# Designing a minibinder against Vibrio YcnE

Target, the putative monooxygenase YcnE from Vibrio (possibly one domain of it): MSQFCLIAEIQAHQGKAEAIEAQLKILVEASRKEEGCVAYELYRDETKADLFIMREIWASEQVLEQHQQTAHFQNFVAVAEKENLMASLVARPLTLVV

Starting binder, 81 residues: EKLLDEIIKRETKEVEKPIENVPDRTKRALRRKLERYEKKLYKKFKKDNRYSNPTEVKIAVIIFFLFFLNKIKRIIKKSKK

Structure prediction before any mutation:
């Protein structure tokens, strides 16, 4: 079984960076408790204040699919939509080289 | 069948439950609107140069389609009050 690695680039709407960060922190706390979550780390870009990076490693692609069905993931999506927090999301799968 | 594809189907069914008593014409119109919106999202993200492969596009479509479904759920809830 091969791990599934990705970087998710999350752009907050103008003025929403603090709000989305708070919701992303809640998402991180819950996601790290999931079986099969190998890594789940949130970063904020040092230059573009509205840009966040999530580094994720899952035990498999199927585990990522299960993560996206969890109550805490669905809650993040619901709040992000209701409060108009997220302008864009790019989730880029990666292969570990070294 | 991939589990990502089933997320959209499952959540679409949840949106339809609160309107089971409306005319069939209205339900079909909502379903068509949801289908058109899903296709619009795929078209949008396939053209965006930040999305370089189908998996990136699919994940983005799922997130923003769920956004749209949540908006629709609120509209339905408001109209029933």
């Amino acid at each position: 079984m091969s791990q599934f690695c990705l970087i998710a680039e999350i752009q907050a709407h103008q003025g929403k960076a603090e709000a989305i960060e708070a919701q992303l922190k809640i998402l991180v706390e819950a996601s790290r408790k999931e079986e099969g979550c190998v890594a789940y780390e949130l970063y904020r870009d040092e230059t573009k204040a509205d840009l966040f990076i999530m580094r994720e490693i899952w035990a498999s692609e199927q585990v990522l699919e299960q993560h996206q069905q969890t109550a805490h993931f669905q809650n993040f999506v619901a709040v992000a939509e209701k409060e108009n927090l997220m302008a864009s999301l790019v989730a880029r799968p990666l292969t570990l080289v070294v | 069948e991939k589990l990502l594809d089933e997320i959209i189907k499952r959540e679409t069914k949840e949106v339809e439950k609160p309107i089971e008593n409306v005319p069939d014409r209205t339900k079909r119109a909502l379903r068509r609107k949801l289908e058109r919106y899903e296709k619009k999202l795929y078209k949008k993200f396939k053209k965006d140069n930040r999305y370089s492969n189908p998996t990136e596009v699919k994940i983005a479509v799922i997130i923003f389609f769920l956004f749209f479904l949540n908006k629709i759920k609120r509209i339905i809830k408001k109209s029933k009050k």

The site spans a helical stretch of the target, from E61 to K82, and a strand running from A87 to P93. The binder meets it mainly with helix 3 and the preceding loop, with some help from helix 1. All structures and outcomes here are computed, so they are plausible but untested by experiment.

## 1. R50→T

Q: What does R50→T do in the binder's loop?

A: The calculation strongly disfavors it. R50 hydrogen-bonds to target S88, rests against V90 and makes a backbone hydrogen bond to R92. Short, branched threonine probably cannot span the same stretch of strand, though the candidate cannot be placed reliably.

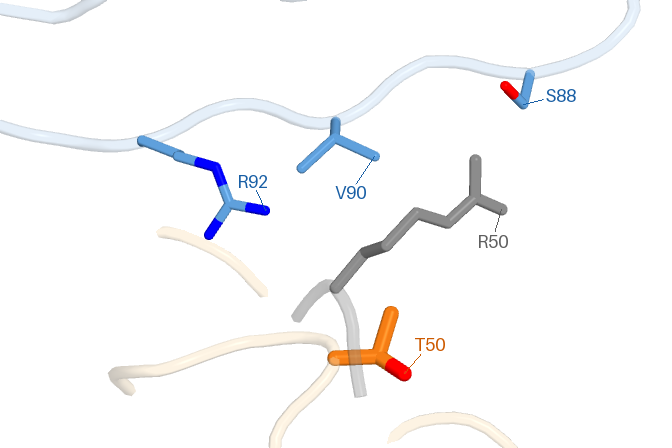
R50→T near target S88, V90 and R92, with the old side chain gray, the new one orange and target residues blue. Only one of the repeated predictions is pictured each time, with dashes for its possible hydrogen bonds; the description keeps to bonds found in a majority of the models.

## 2. K2→R/R50→Q/S52→V/F64→Y

Q: How does K2→R/R50→Q/S52→V/F64→Y compare with the starting design?

A: It underperforms badly in silico, and its position is uncertain. Binder K2 has no lasting contact, S52 grazes target R92, and F64 lies against M86 and S88. Losing R50 again is a plausible cause, but the swaps cannot be judged separately.

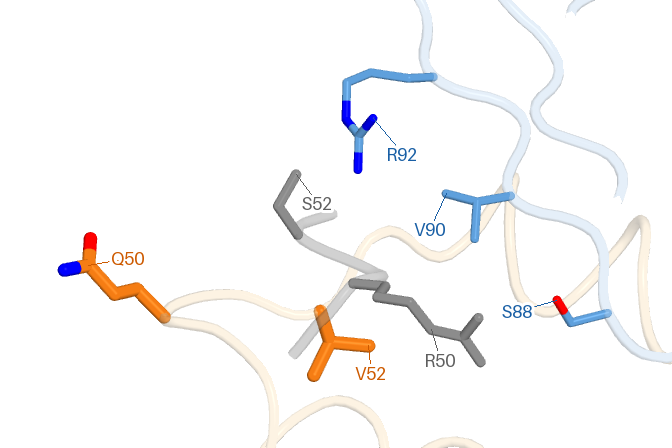
R50→Q and S52→V, overlaid on the earlier pose, near target S88, V90 and R92.

## 3. E11→D

Q: What happens with E11→D in helix 1?

A: It is predicted to be harmless, with no gain either, and is not kept. E11 only brushes target Q74, and the shorter aspartate makes no steady contact. Binder R10 also loses its hydrogen bond to target Q69, apparently at little cost.

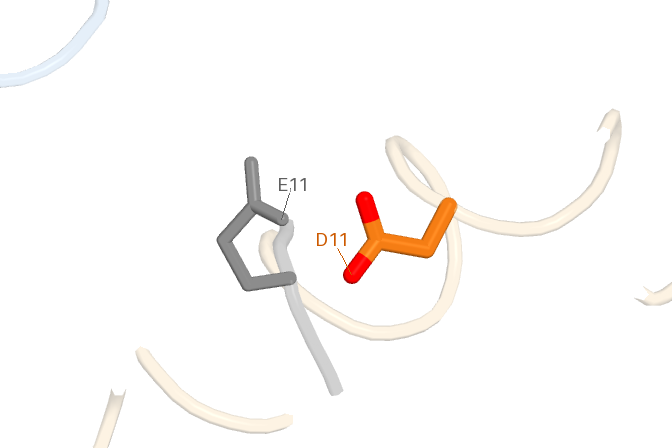
E11→D, with the old binder overlaid on the new pose and no target residue close enough to draw.

## 4. L3→Q/L4→F/I59→F/R74→S

Q: What comes of L3→Q/L4→F/I59→F/R74→S?

A: The modelled interaction gets weaker, with no dependable pose. Before the swaps, binder L3 touches target E65, L4 skims Q68, I59 sits on A91 and R74 forms a salt bridge with E81. Serine cannot supply that charge pair, and the phenylalanines add bulk; either could contribute.

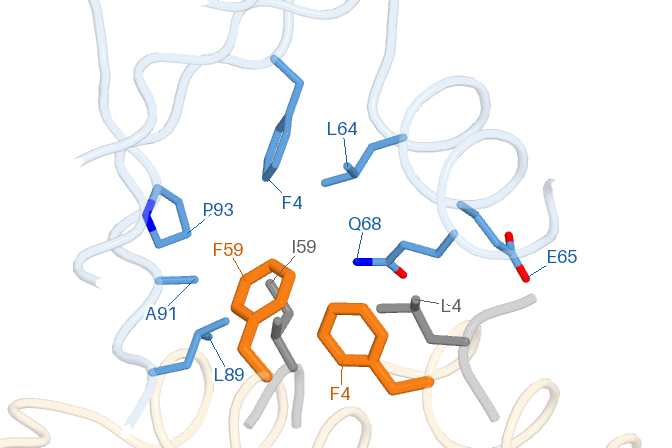
I59→F and L4→F near target F4, L64, E65, Q68, L89, A91 and P93.

## 5. E6→K/R10→K/I63→L/F64→A

Q: How does the calculation treat E6→K/R10→K/I63→L/F64→A?

A: It disfavors this candidate and cannot settle where it sits. Binder E6 makes no regular contact, but R10 hydrogen-bonds to target Q69, I63 meets F73 and L89, and F64 covers M86 and S88. Alanine removes much of that nonpolar surface, one possible explanation among several.

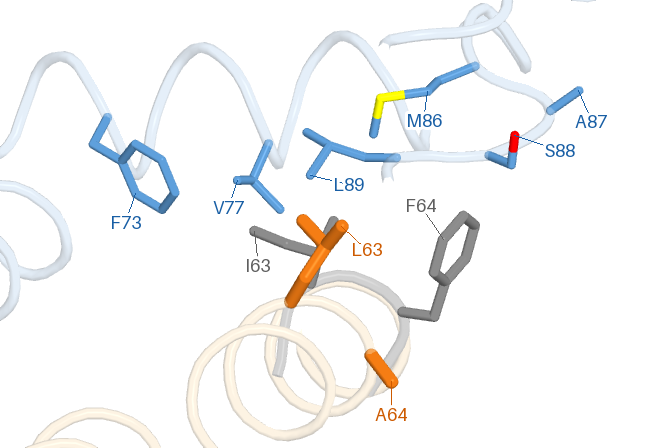
I63→L and F64→A near target F73, V77, M86, A87, S88 and L89.

## 6. I59→L

Q: What is the effect of I59→L in helix 3?

A: The modelled interaction gets stronger, and this becomes the best design so far. Both residues rest on target A91, while binder Y51 stops packing against L89, so the contacts do not explain the gain. Leucine suits helices better than isoleucine and may fit this spot more comfortably.

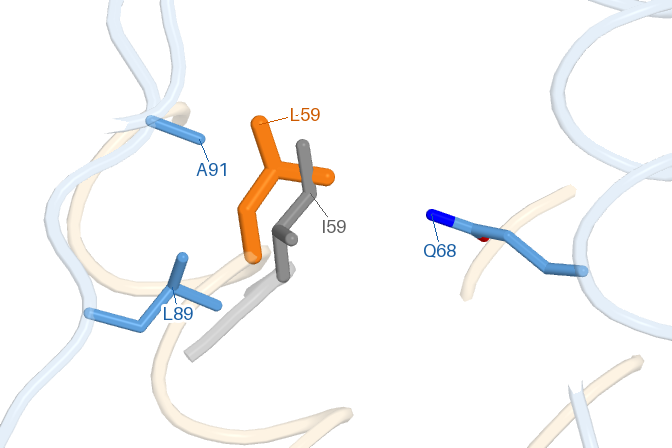
I59→L near target Q68, L89 and A91.

## 7. R10→Y

Q: With L59 in place, what does R10→Y do?

A: It underperforms in silico. In the best design so far, R10 both leans on target Q69 and hydrogen-bonds to it. A rigid, uncharged ring may suit this polar spot less than flexible arginine, although the new arrangement is unresolved.

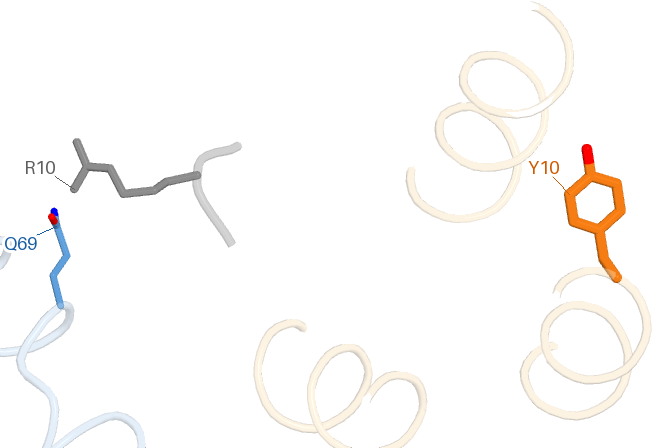
R10→Y, overlaid on the earlier pose, beside target Q69.

## 8. I63→V

Q: How does I63→V fare in helix 3?

A: The modelled interaction is essentially unchanged, and I63 stays. Isoleucine reaches target F73 and L89, whereas valine, a carbon shorter, touches only L89. The F73 contact seems dispensable when a branched, nonpolar side chain remains against L89.

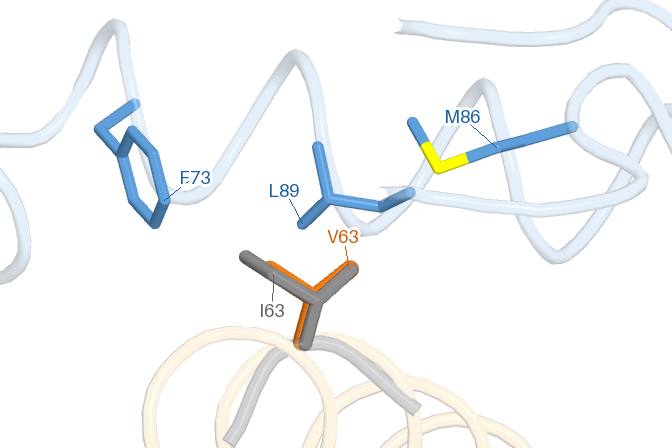
I63→V near target F73, M86 and L89.

## 9. I7→L/R10→K/T12→S/E56→M

Q: What follows from I7→L/R10→K/T12→S/E56→M?

A: The combination is predicted to be very harmful, and no trustworthy pose emerges. Binder I7 lies against target E65 and Q68, R10 engages Q69, and T12 has no steady partner. E56 forms a salt bridge with target R92, which neutral methionine cannot replace, but that loss is not tested alone.

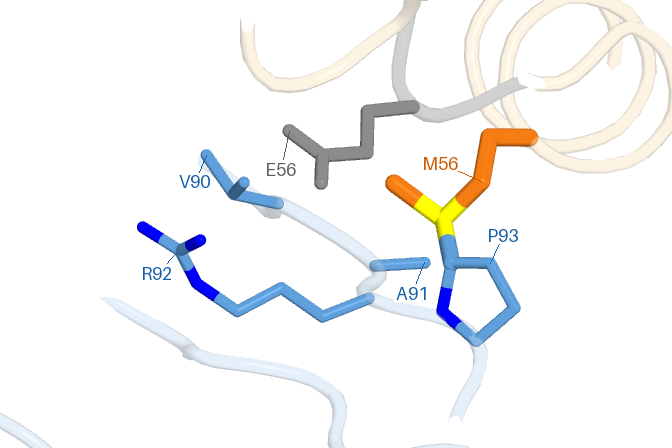
E56→M near target V90, A91, R92 and P93.

## 10. I7→F

Q: What about I7→F in helix 1?

A: The modelled interaction gets much weaker. Isoleucine nestles against target E65 and Q68, and a broad aromatic ring may crowd that helix surface. Without a reliable pose, crowding remains an inference.

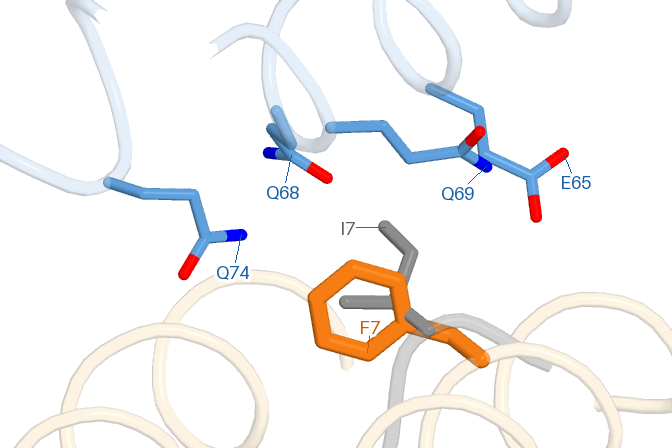
I7→F near target E65, Q68, Q69 and Q74.

## 11. R10→L

Q: How does R10→L compare with the best design so far?

A: It is heavily disfavored by the calculation, and its placement is doubtful. Leucine cannot hydrogen-bond to target Q69, yet candidate 3 loses that bond harmlessly. Taken with the tyrosine result, this suggests that arginine's length, charge or polarity matters beyond the bond itself.

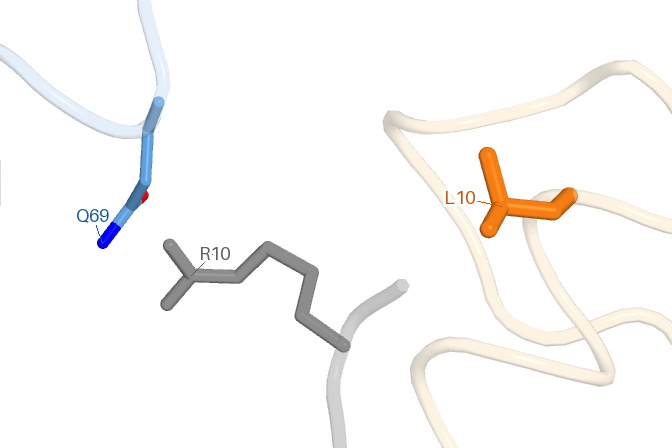
R10→L, overlaid on the earlier pose, beside target Q69.

## 12. I63→L/F64→A/N70→H/S79→A

Q: What does I63→L/F64→A/N70→H/S79→A do to helix 3's interaction?

A: In silico it underperforms by a wide margin, with no clear pose. Binder N70 rests on target A78, where histidine would add bulk, while S79 has no stable contact. The swaps at 63 and 64 recur from candidate 5, casting suspicion on that pair without singling out either.

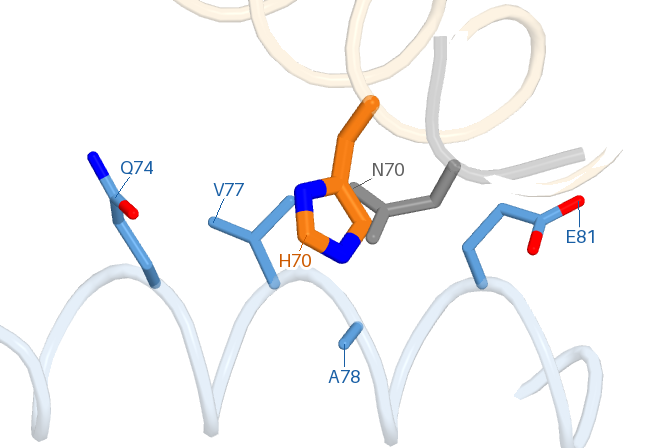
N70→H near target Q74, V77, A78 and E81.

## 13. R74→Y

Q: What is the result of R74→Y, farther along helix 3?

A: It is predicted to be severely harmful. R74 pairs with target E81 and lies against K82. The new pose is uncertain, but tyrosine, like serine in candidate 4, lacks the positive charge, suggesting that the salt bridge matters.

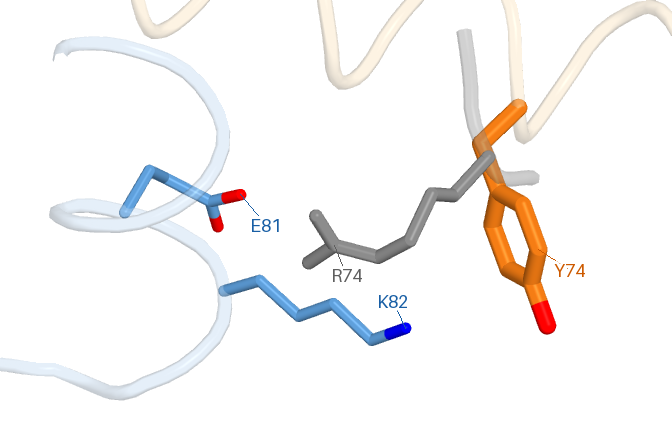
R74→Y, overlaid on the earlier pose, near target E81 and K82.

## 14. T55→W

Q: How does T55→W play out early in helix 3?

A: The calculation strongly disfavors it and offers no convincing placement. Threonine sits against target P93. Aromatic rings often stack well on proline, but tryptophan's wide, rigid shape may not fit here.

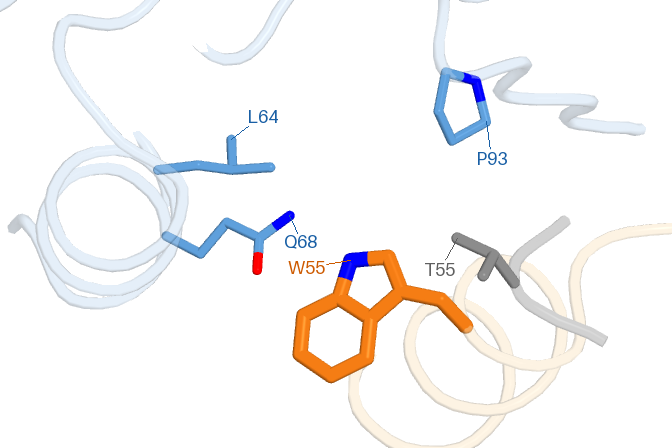
T55→W, overlaid on the earlier pose, near target L64, Q68 and P93.

## 15. E11→A/Y51→M/L59→F/L66→S

Q: Where does E11→A/Y51→M/L59→F/L66→S leave the design?

A: The modelled interaction becomes far weaker, and the pose is undetermined. Binder E11 and L66 only graze the target near Q74. Y51 touches target V90 and hydrogen-bonds to the L89 backbone, which methionine's side chain cannot reproduce. Phenylalanine at 59 may also crowd target A91, though neither effect is isolated.

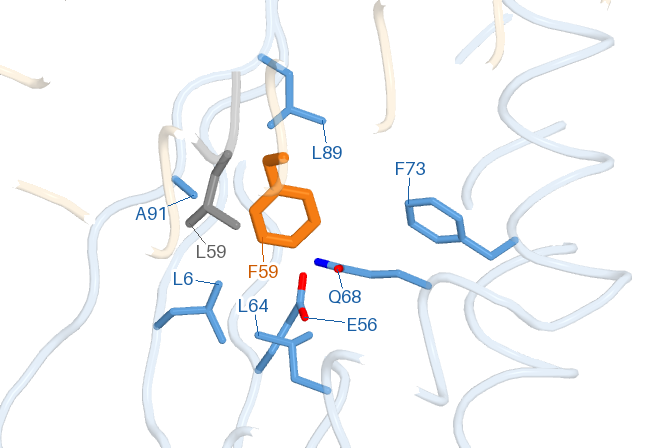
L59→F near target L6, E56, L64, Q68, F73, L89 and A91.

## 16. R25→K/T55→R/I62→R/F67→L

Q: What does R25→K/T55→R/I62→R/F67→L bring about?

A: It outperforms the best design so far by a wide margin in silico, and all four swaps are kept. Binder R55 retains threonine's contact with target P93, reaches F4 and forms a salt bridge with E61. Unlike tryptophan, arginine is slender and flexible, so length alone seems no obstacle here. Where I62 has no steady contact, R62 pairs with target E65 and hydrogen-bonds to Q68.

Binder L67 keeps phenylalanine's contacts with target V77, A80 and E81 but gives up M86. Position 25, in helix 2, has no lasting contact either way. Elsewhere, binder N70 and K71 settle against target E81, while L3 leaves Q62 and I7 leaves Q68. The new charge pairs are a likely source of the gain, but no individual swap can take the credit.

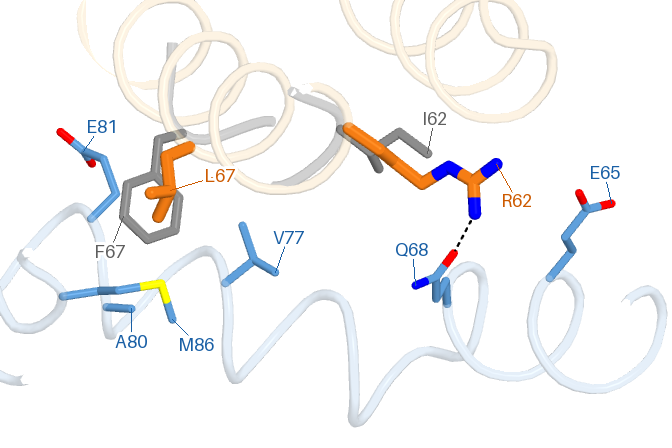
F67→L and I62→R near target E65, Q68, V77, A80, E81 and M86.

## The final design

Candidate 16 is the overall best, carrying R25→K/T55→R/I59→L/I62→R/F67→L. The calculation favors it greatly over the start and models its interface with confidence.

Final sequence: EKLLDEIIKRETKEVEKPIENVPDKTKRALRRKLERYEKKLYKKFKKDNRYSNPREVKLAVRIFFLLFLNKIKRIIKKSKK

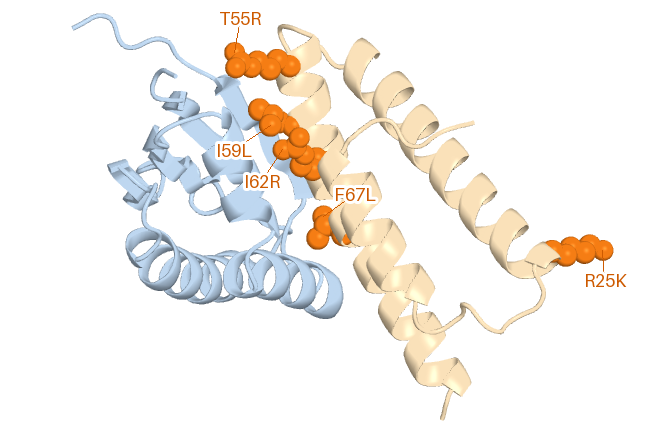
The whole final complex, with the target pale blue, the binder pale orange and side chains that differ from the start as orange spheres.

## What this target wants

The predictions favor a nonpolar face on helix 3, bordered by complementary charges. Binder L59 covers target A91 and P93, I63 and F64 meet L89, and L67 lies on V77, A80 and E81. Leucine is preferred to isoleucine at 59, and valine is tolerated at 63.

Around that face, the favored design sets arginines at 55, 62 and 74 against target E61, E65 and E81, and binder E56 against target R92. Of these, only R74 is tested by a swap of its own. In the loop, long, polar R50 and aromatic Y51 hydrogen-bond to the target strand, while helix 1 offers compact I7 and polar R10 near target Q69.

The predictions argue against phenylalanine at 7, tyrosine or leucine at 10, threonine at 50, tryptophan at 55 and tyrosine at 74. Phenylalanine at 59, alanine at 64 and the loss of Y51 or E56 also look risky, though that evidence comes only from combined swaps.